An arginine on a loop at the edge of a sheet marked this site on a ribosomal protein S18 acetylase RimI-like enzyme from Paenibacillus. The rest of the site was formed mainly by hydrophobic and polar side chains on the strands and a nearby helical region.

Target sequence: MAVSVSIRPRSPRQDDSAILQLIRDEIIPYSYLYSLQDAPTQDELRKRLDLGATYSAVFPSTSKPYGFVHAVAQGHLLYVDLLAVLPSCRKRGAGRLLMENAESYGIAVGCQEALLFVDEGNDAARRFYEKLGYRVTGFSDRVRCYEMRKPFSGFGVLGMSRRTRRG

Starting design, a 74-residue minibinder: DDADAEIEEYLLFEFLLRMGLAITPESIARGREVYERFADLLEELFAVSPEDEAERERLKEQIRRLRRQFKREN

Computed backbone of the complex, before any changes:
Amino acid sequence: MAVSVSIRPRSPRQDDSAILQLIRDEIIPYSYLYSLQDAPTQDELRKRLDLGATYSAVFPSTSKPYGFVHAVAQGHLLYVDLLAVLPSCRKRGAGRLLMENAESYGIAVGCQEALLFVDEGNDAARRFYEKLGYRVTGFSDRVRCYEMRKPFSGFGVLGMSRRTRRG
Amino acid sequence: DDADAEIEEYLLFEFLLRMGLAITPESIARGREVYERFADLLEELFAVSPEDEAERERLKEQIRRLRRQFKREN
């Protein structure tokens, strides 16, 4: 059967068990901050995900998530909270497409840029975000993480609007 | 400086979001002192020798207690 990248908004009853497993398996072991706390319960996960928008990358035949992204709009800033993709599925471009969906959500609700944090030792994630147009904008010595930001083109460049003579 | 203060504010936001709290003046006010304690403990943990397993575990447990207490209160 052919496999393609299919991304849709989170369906809590269908998705949340798989999302919790992705957090447990792909996020917690690889993050200083997350490794100092237990995985959330289903209720804690729902409460956290309800604060923003969540998109799932799913196998078309089963609609089972193999990746997800969660982002929260706060004023003009889109905070990208969580991103995970099963290792066996990472070469399909799902991570990029998940991030594009989160960023489109941020643009739609009025965000001017995205912000996220990457642990100091996670070079793979930092490089992944750099390829997507994020740049390191700071570092926290106490927490040992990089701040990374990506301005959304419509707000960082006003060339078309500046050239608009419409007025 | 201003850049360092801005990062810490957004890390406070991440701390609150992880607890399932919306970012509001109320949650910021309730969470700021706890976040500062968390960040200080984490800095201490990073400074402890990797071989000092007892002290590292002691600090990790303090961090876990701090988070659990904040969850109970919010």

All structures were computed, and each verdict on binding was a prediction from the modelled interface rather than a measurement.

That arginine, the target's Arg142, initially formed salt bridges with the binder's Glu8, Glu36 and Asp40. The binder's first helix lay across target Tyr79 and Phe117, while its second and third helices met target Leu36 and its neighbours. A script chose the mutations, and each variant was compared with its parent, the best design up to that point.

## Variant 1: The loop and second helix

With G20N, E36L, E43Q and F46W, the binder ranked lower, and the starting design remained the parent. Leu36 in the binder could not keep glutamate's salt bridge to target Arg142, although Gln43 still rested against that arginine. The bulkier Trp46 lost contact with target Val143. These losses may have outweighed Asn20's new packing against target Glu44 and Lys47.

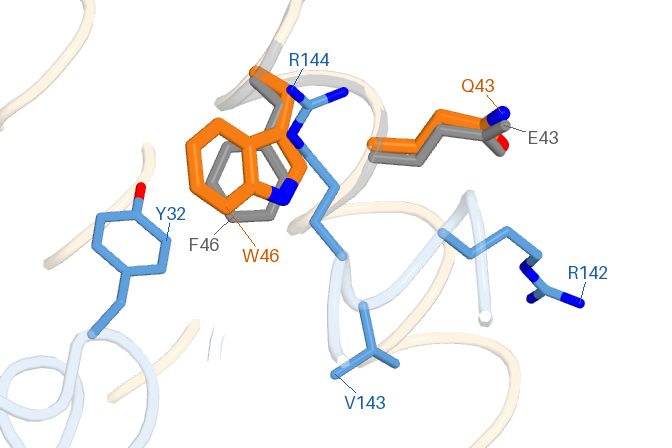
F46W and E43Q are shown with old side chains in gray, new ones in orange, and target Tyr32, Arg142, Val143 and Arg144 in blue. These views use one predicted model apiece and draw its polar contacts as dashes; the discussion ignores those that don't recur across predictions.

## Variant 2: Removing charges

The combination D4Y, E14L, L45I and K71Q was predicted to bind worse. Leu14 reached target Phe117 but gave up glutamate's hydrogen bond and packing with Tyr79. Gln71 reduced a salt bridge with target Glu44 to a hydrogen bond. Either change could have mattered, whereas Tyr4 found no lasting partner and Ile45 stayed against target Leu36.

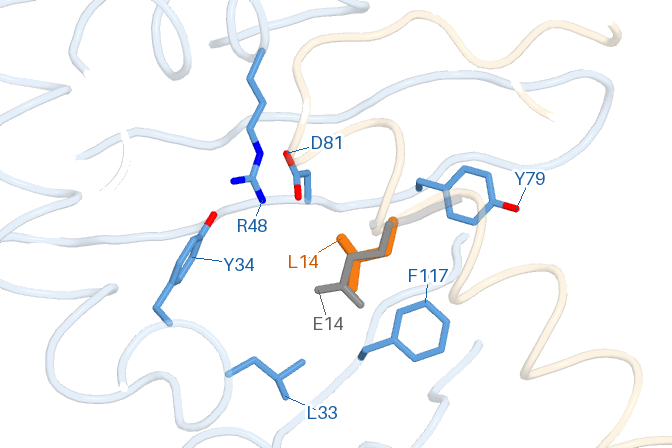
E14L is shown with target residues including Tyr79, Asp81 and Phe117.

## Variant 3: An isomer and a charge reversal

The modelled interaction became much weaker with I23L and E36R. Leu23 lay against target Gln74, as isoleucine had. Arg36 replaced the salt bridge to target Arg142 with a backbone hydrogen bond. Putting a positive side chain where that arginine had an acidic partner seemed the likelier cause, though neither mutation was tested alone.

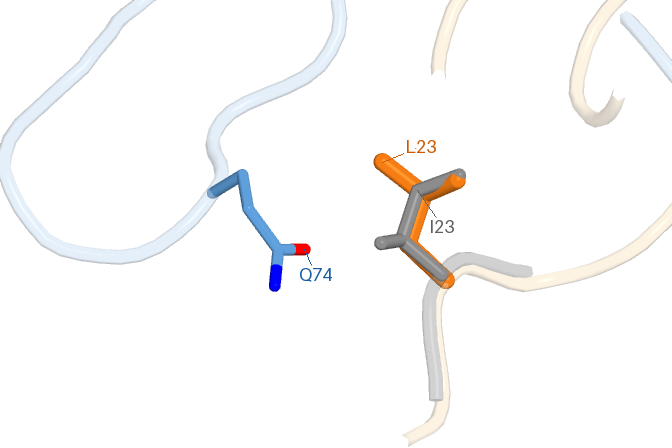
I23L appears beside target Gln74.

## Variant 4: Positions 46 and 63

F46L and I63Q left the ranking about level, so the parent was retained. Leu46 kept target Tyr32 but exchanged Val143 and Arg144 for Leu36, whose backbone accepted a hydrogen bond from binder Gln63. The binder shifted, and gains along its first helix may have offset losses there.

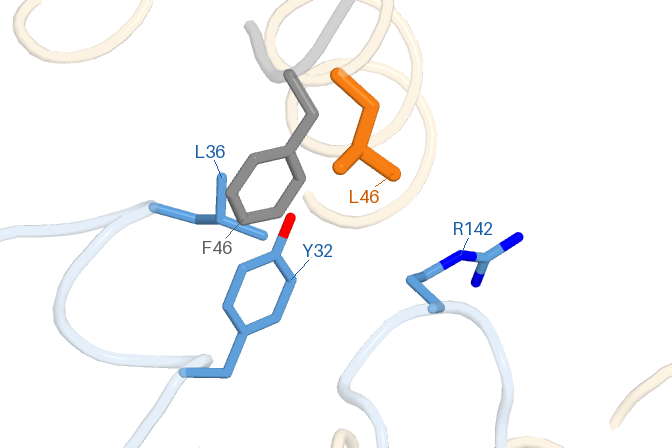
F46L is shown near target Tyr32, Leu36 and Arg142, with the old binder laid onto the new pose.

## Variant 5: Added aspartates

The variant carrying G20D and A39D ranked far lower. It could not be placed reliably on the target, so no new contacts explained the result. In the parent, Gly20 skimmed target Lys47, Arg48 and Leu51, and Ala39 sat against Arg142. Despite the nearby positive charges, there may have been too little room for aspartate.

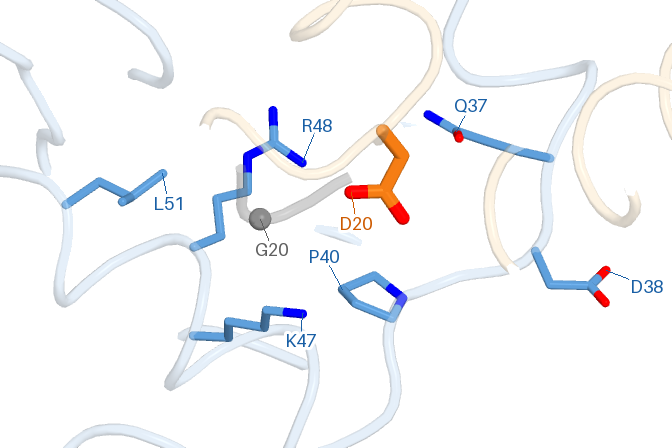
G20D is shown near target Lys47, Arg48 and Leu51, with the variant laid onto the parent's pose.

## Variant 6: Mutations in every helix

Together, E8A, L45Y, I63R and R67L were predicted to make binding much worse. Ala8 lost the hydrogen bond to target Ser140 and the salt bridge to Arg142, Leu67 let go of target Gln37, and Tyr45 only grazed target Leu36. Arg63 hydrogen-bonded to that leucine's backbone, but the binder shifted, plausibly because polar anchors had been removed on both sides of the site.

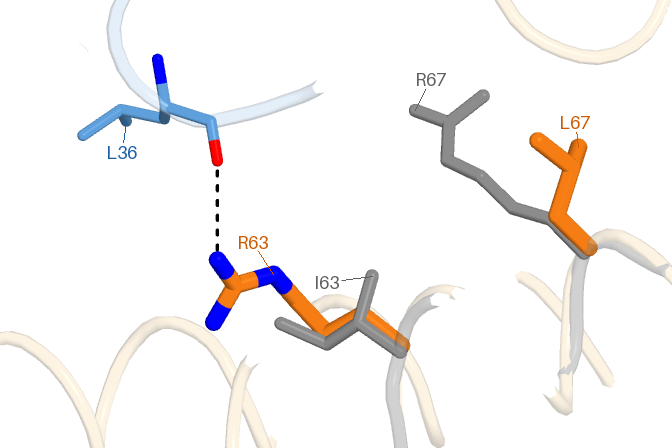
R67L and I63R appear with target Leu36, the old binder superimposed on the new pose.

## Variant 7: Redistributing charge

L11E, E14K, R64N and K71E greatly weakened the modelled interaction. Leu11 had nestled among target Phe117, Val143 and Cys145, a nonpolar patch ill suited to a carboxylate, and Glu11 lost that packing. Lys14 hardly reached target Tyr79, while Glu71 faced the like charge of target Glu44. The binder moved, and Asn64's hydrogen bonds to target Asp38 apparently could not compensate.

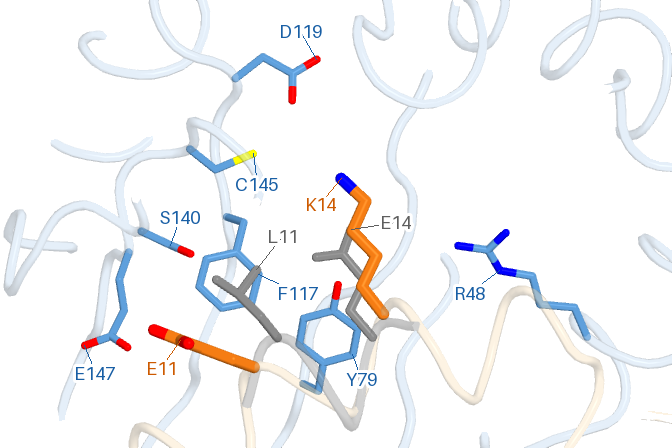
L11E and E14K are drawn with target residues including Tyr79, Phe117, Ser140 and Cys145.

## Variant 8: Neutral side chains at 14 and 18

With E14M and R18Q, the binder was predicted to bind better and became the new parent. Met14 gave up a hydrogen bond but packed against both target Tyr79 and Phe117, whereas leucine had engaged only the latter. Methionine's flexible, polarizable side chain generally suits aromatic surfaces. Gln18 removed a positive charge from beside target Arg48 and hydrogen-bonded to the backbone of target Leu33. Better packing, relief of repulsion or both could have accounted for the gain.

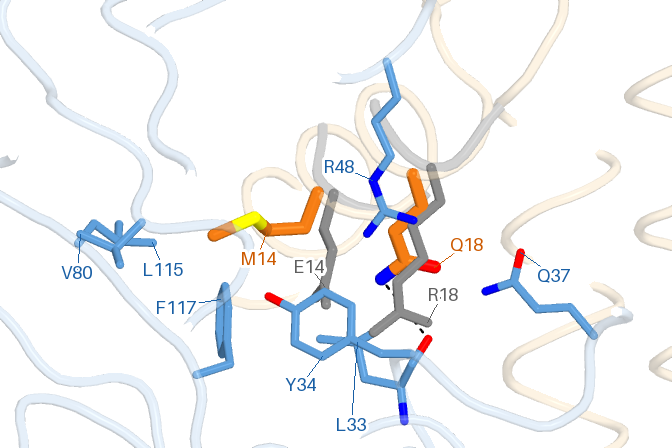
R18Q and E14M are shown with target residues including Leu33, Tyr34, Arg48 and Phe117.

## Variant 9: Branched side chains

Adding L17I, L42V, E43Q and R67I strengthened the modelled interaction, and all four were carried forward in the new parent. Ile17 kept target Val72 and Tyr79 and also reached Leu51 and Asp81, suggesting a better fit for its shape. Gln43 gained a hydrogen bond between its backbone and that of target Arg142. Val42 lay against target Leu33 and Val143, and Ile67 stayed on target Gln37 while losing arginine's hydrogen bond. No single mutation could be credited.

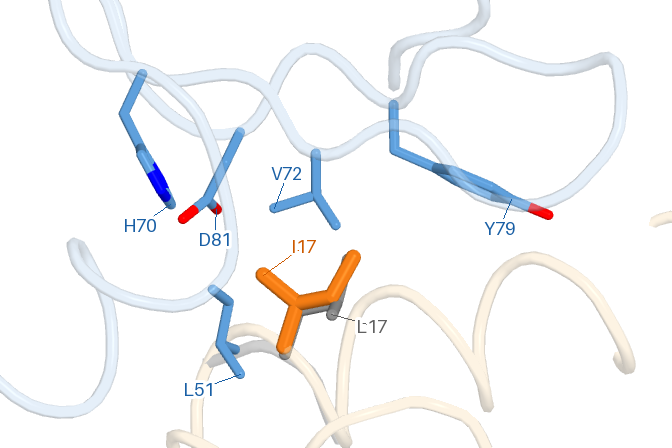
L17I appears among target Leu51, His70, Val72, Tyr79 and Asp81.

## Variant 10: Leucines at 18 and 71

Q18L and K71L lowered the ranking and were not kept. Leu18 still lay against target Tyr34 and Arg48 but could not reproduce glutamine's hydrogen bond to Gln37. Leu71 forfeited the salt bridge to target Glu44. This polar part of the target seemed to favor partners that offered more than a nonpolar surface.

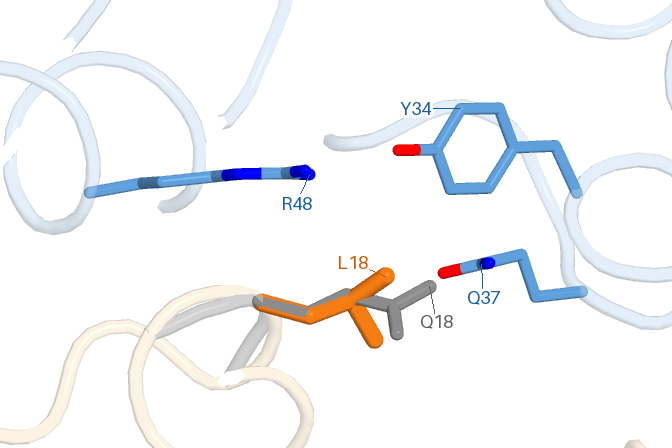
Q18L is shown with target Tyr34, Gln37 and Arg48.

## Variant 11: The aromatics at 10 and 13

Predicted binding was essentially unchanged by Y10R and F13H, and the parent stood. Tyr10 had covered target Leu77, Tyr79, Leu115 and Phe117. Arg10 instead formed a salt bridge with target Glu147, close to the positive Arg149. His13 kept its contact with target Tyr79 and added a hydrogen bond, so polar gains may have balanced lost packing.

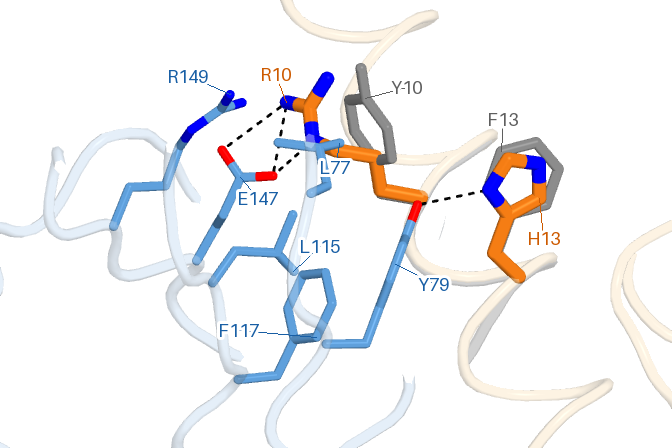
Y10R and F13H are drawn with target residues including Tyr79, Phe117, Glu147 and Arg149.

## Variant 12: Positions 11, 21, 36 and 71

A binder bearing L11D, L21F, E36S and K71R was predicted to bind far worse. Asp11 abandoned the target's nonpolar patch for a hydrogen bond to Ser140. Binder Glu8 lost its hold on that serine and on target Arg142, and Ser36 left the arginine too. Phe21 remained marginal and Arg71 preserved the bridge to target Glu44, which pointed toward positions 11 and 36.

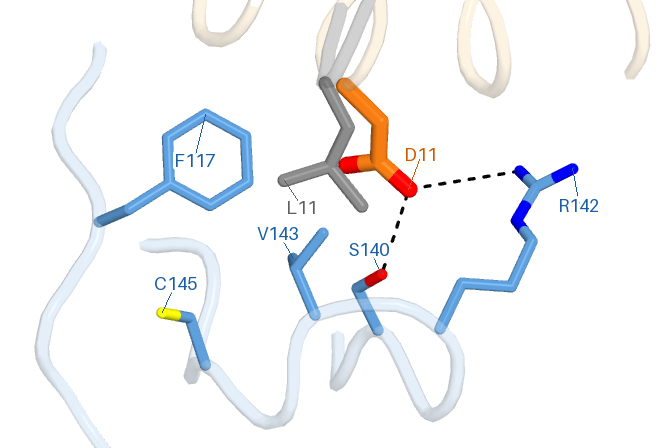
L11D appears with target Phe117, Ser140, Arg142, Val143 and Cys145.

## Variant 13: Bulk and charge

After I23W, L45R, R56Y and K71E, the design ranked far below its parent. Its placement was too uncertain for contacts to be read. Judging from the parent, Trp23 might have crowded target Gln74, Arg45 might have brought charge against target Tyr32 and Leu36, and Glu71 might have repelled target Glu44.

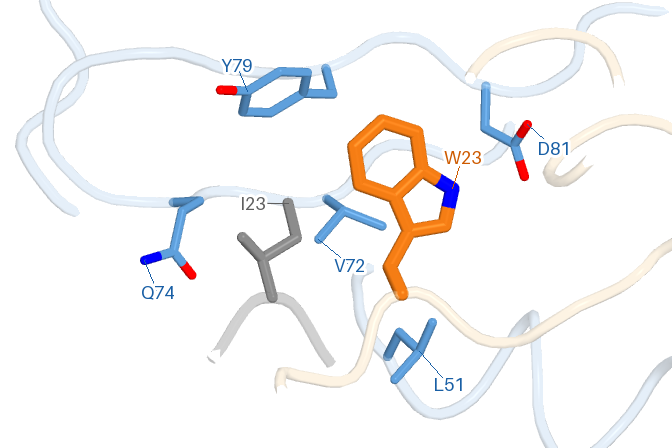
I23W is shown near target Val72, Gln74 and Tyr79, with the variant superimposed on the parent's pose.

## Variant 14: Positions 7 and 47

I7L and A47D made little difference to the modelled interaction and were not adopted. Leu7 kept target Phe139 and traded Gly138 for Phe117, Ser140 and Glu147, suggesting that this stretch of sheet accepted either isomer. Position 47 had no persistent contact before or after.

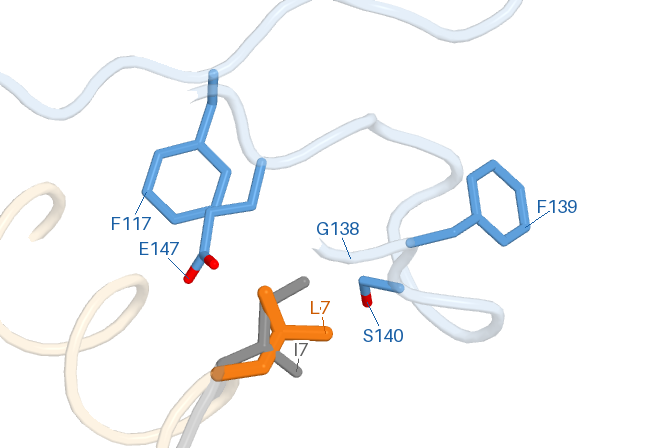
I7L is drawn with target Phe117, Gly138, Phe139, Ser140 and Glu147.

## Variant 15: Same charges, different lengths

The E8D and R64K variant ranked alongside the parent, which stayed in place. The shorter Asp8 lost the hydrogen bond to target Ser140 but held the salt bridge to Arg142, while Lys64 settled against target Leu36 and Gln37. Charge may have mattered more than reach at position 8.

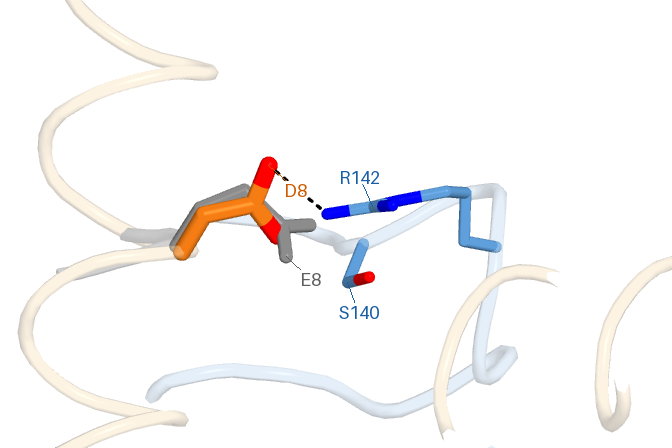
E8D appears beside target Ser140 and Arg142.

## Variant 16: Arginines on the first helix

With D4R and Y10R, predicted binding stayed about the same, and the parent was kept. Arg10 again paired with target Glu147 near Arg149, this time also lying against Tyr79 and Leu115. Arg4 approached the like charge of target Arg142 with no evident net cost. Position 10 thus appeared tolerant of arginine in two settings.

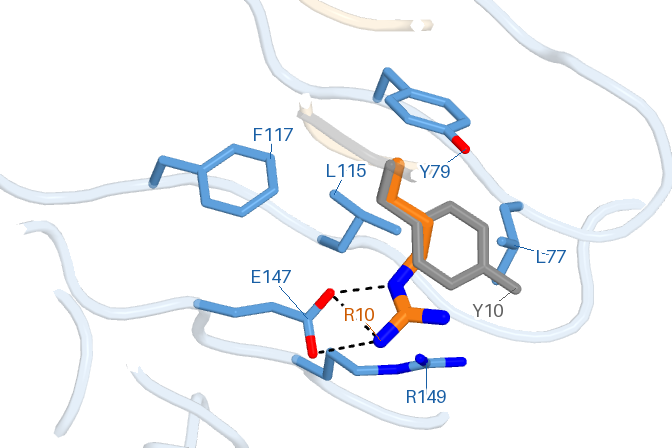
Y10R is shown with target residues including Tyr79, Leu115, Glu147 and Arg149.

## Variant 17: Positions 13 and 53

The ranking held roughly steady with F13H and E53T, and neither was carried forward. Position 53 had no stable target partner in either form, making this a fairly direct test of His13. Its added hydrogen bond to target Tyr79 brought no clear advantage, perhaps because histidine had to shed water to form it.

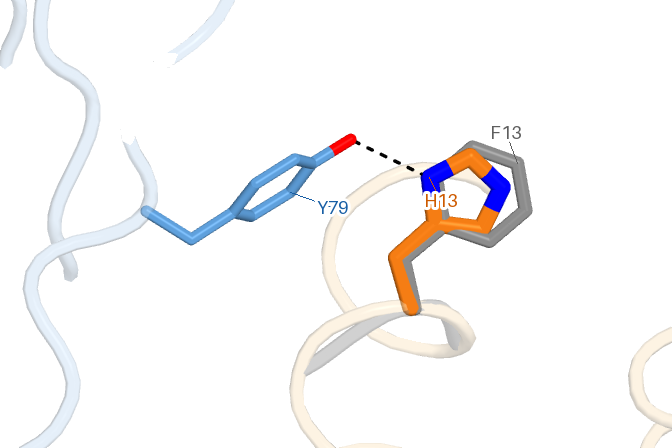
F13H is drawn beside target Tyr79.

## Variant 18: Positions 21, 46, 60 and 71

L21A, F46Y, K60H and K71P made the modelled interaction much weaker. Tyr46 retained target Arg144 but lost Val143 and Tyr32, and His60 moved from target Leu36 to that tyrosine. Ala21 lost an already faint contact. Pro71 removed the bridge to target Glu44 and may have disturbed the third helix. Binder Ile17 also left target Val72, Tyr79 and Asp81, so the disruption extended beyond the mutated positions.

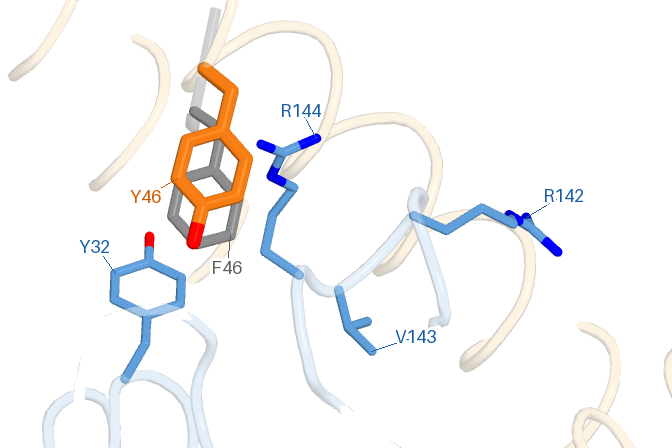
F46Y appears with target Tyr32, Arg142, Val143 and Arg144.

## What the predictions favored

The best design overall was variant 9, which was predicted to bind better than the start and had a confidently modelled interface. It carried E14M, L17I, R18Q, L42V, E43Q and R67I.

Final sequence: DDADAEIEEYLLFMFLIQMGLAITPESIARGREVYERFADLVQELFAVSPEDEAERERLKEQIRRLIRQFKREN

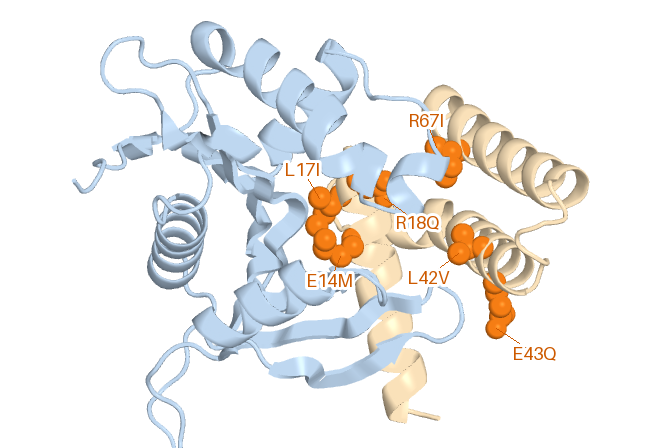
The final complex is shown with the target in pale blue, the binder in pale orange and the side chains that differ from the start as orange spheres.

Because mutations always came in groups, the preferences at single positions were inferences. The predictions favored a nonpolar face on the binder's first helix: Leu11 against target Phe117, Val143 and Cys145, Met14 spanning target Tyr79 and Phe117, and Ile17 beside target Leu51 and Val72. On the second helix, hydrophobic residues at 42, 45 and 46 covered target Tyr32, Leu33, Leu36 and Val143.

Around this core, they favored acids at binder positions 8 and 36 for target Arg142, a neutral hydrogen-bonding residue at 18 near target Gln37 and Arg48, and a positive residue at 71 for target Glu44. Binder positions 7, 10 and 13 tolerated leucine, arginine and histidine, respectively. The changes to avoid, judging from the variants that ranked lower, were an acid at 11, aspartates together at 20 and 39, and any mutation that took away a charged partner of the target's Arg142 or Glu44.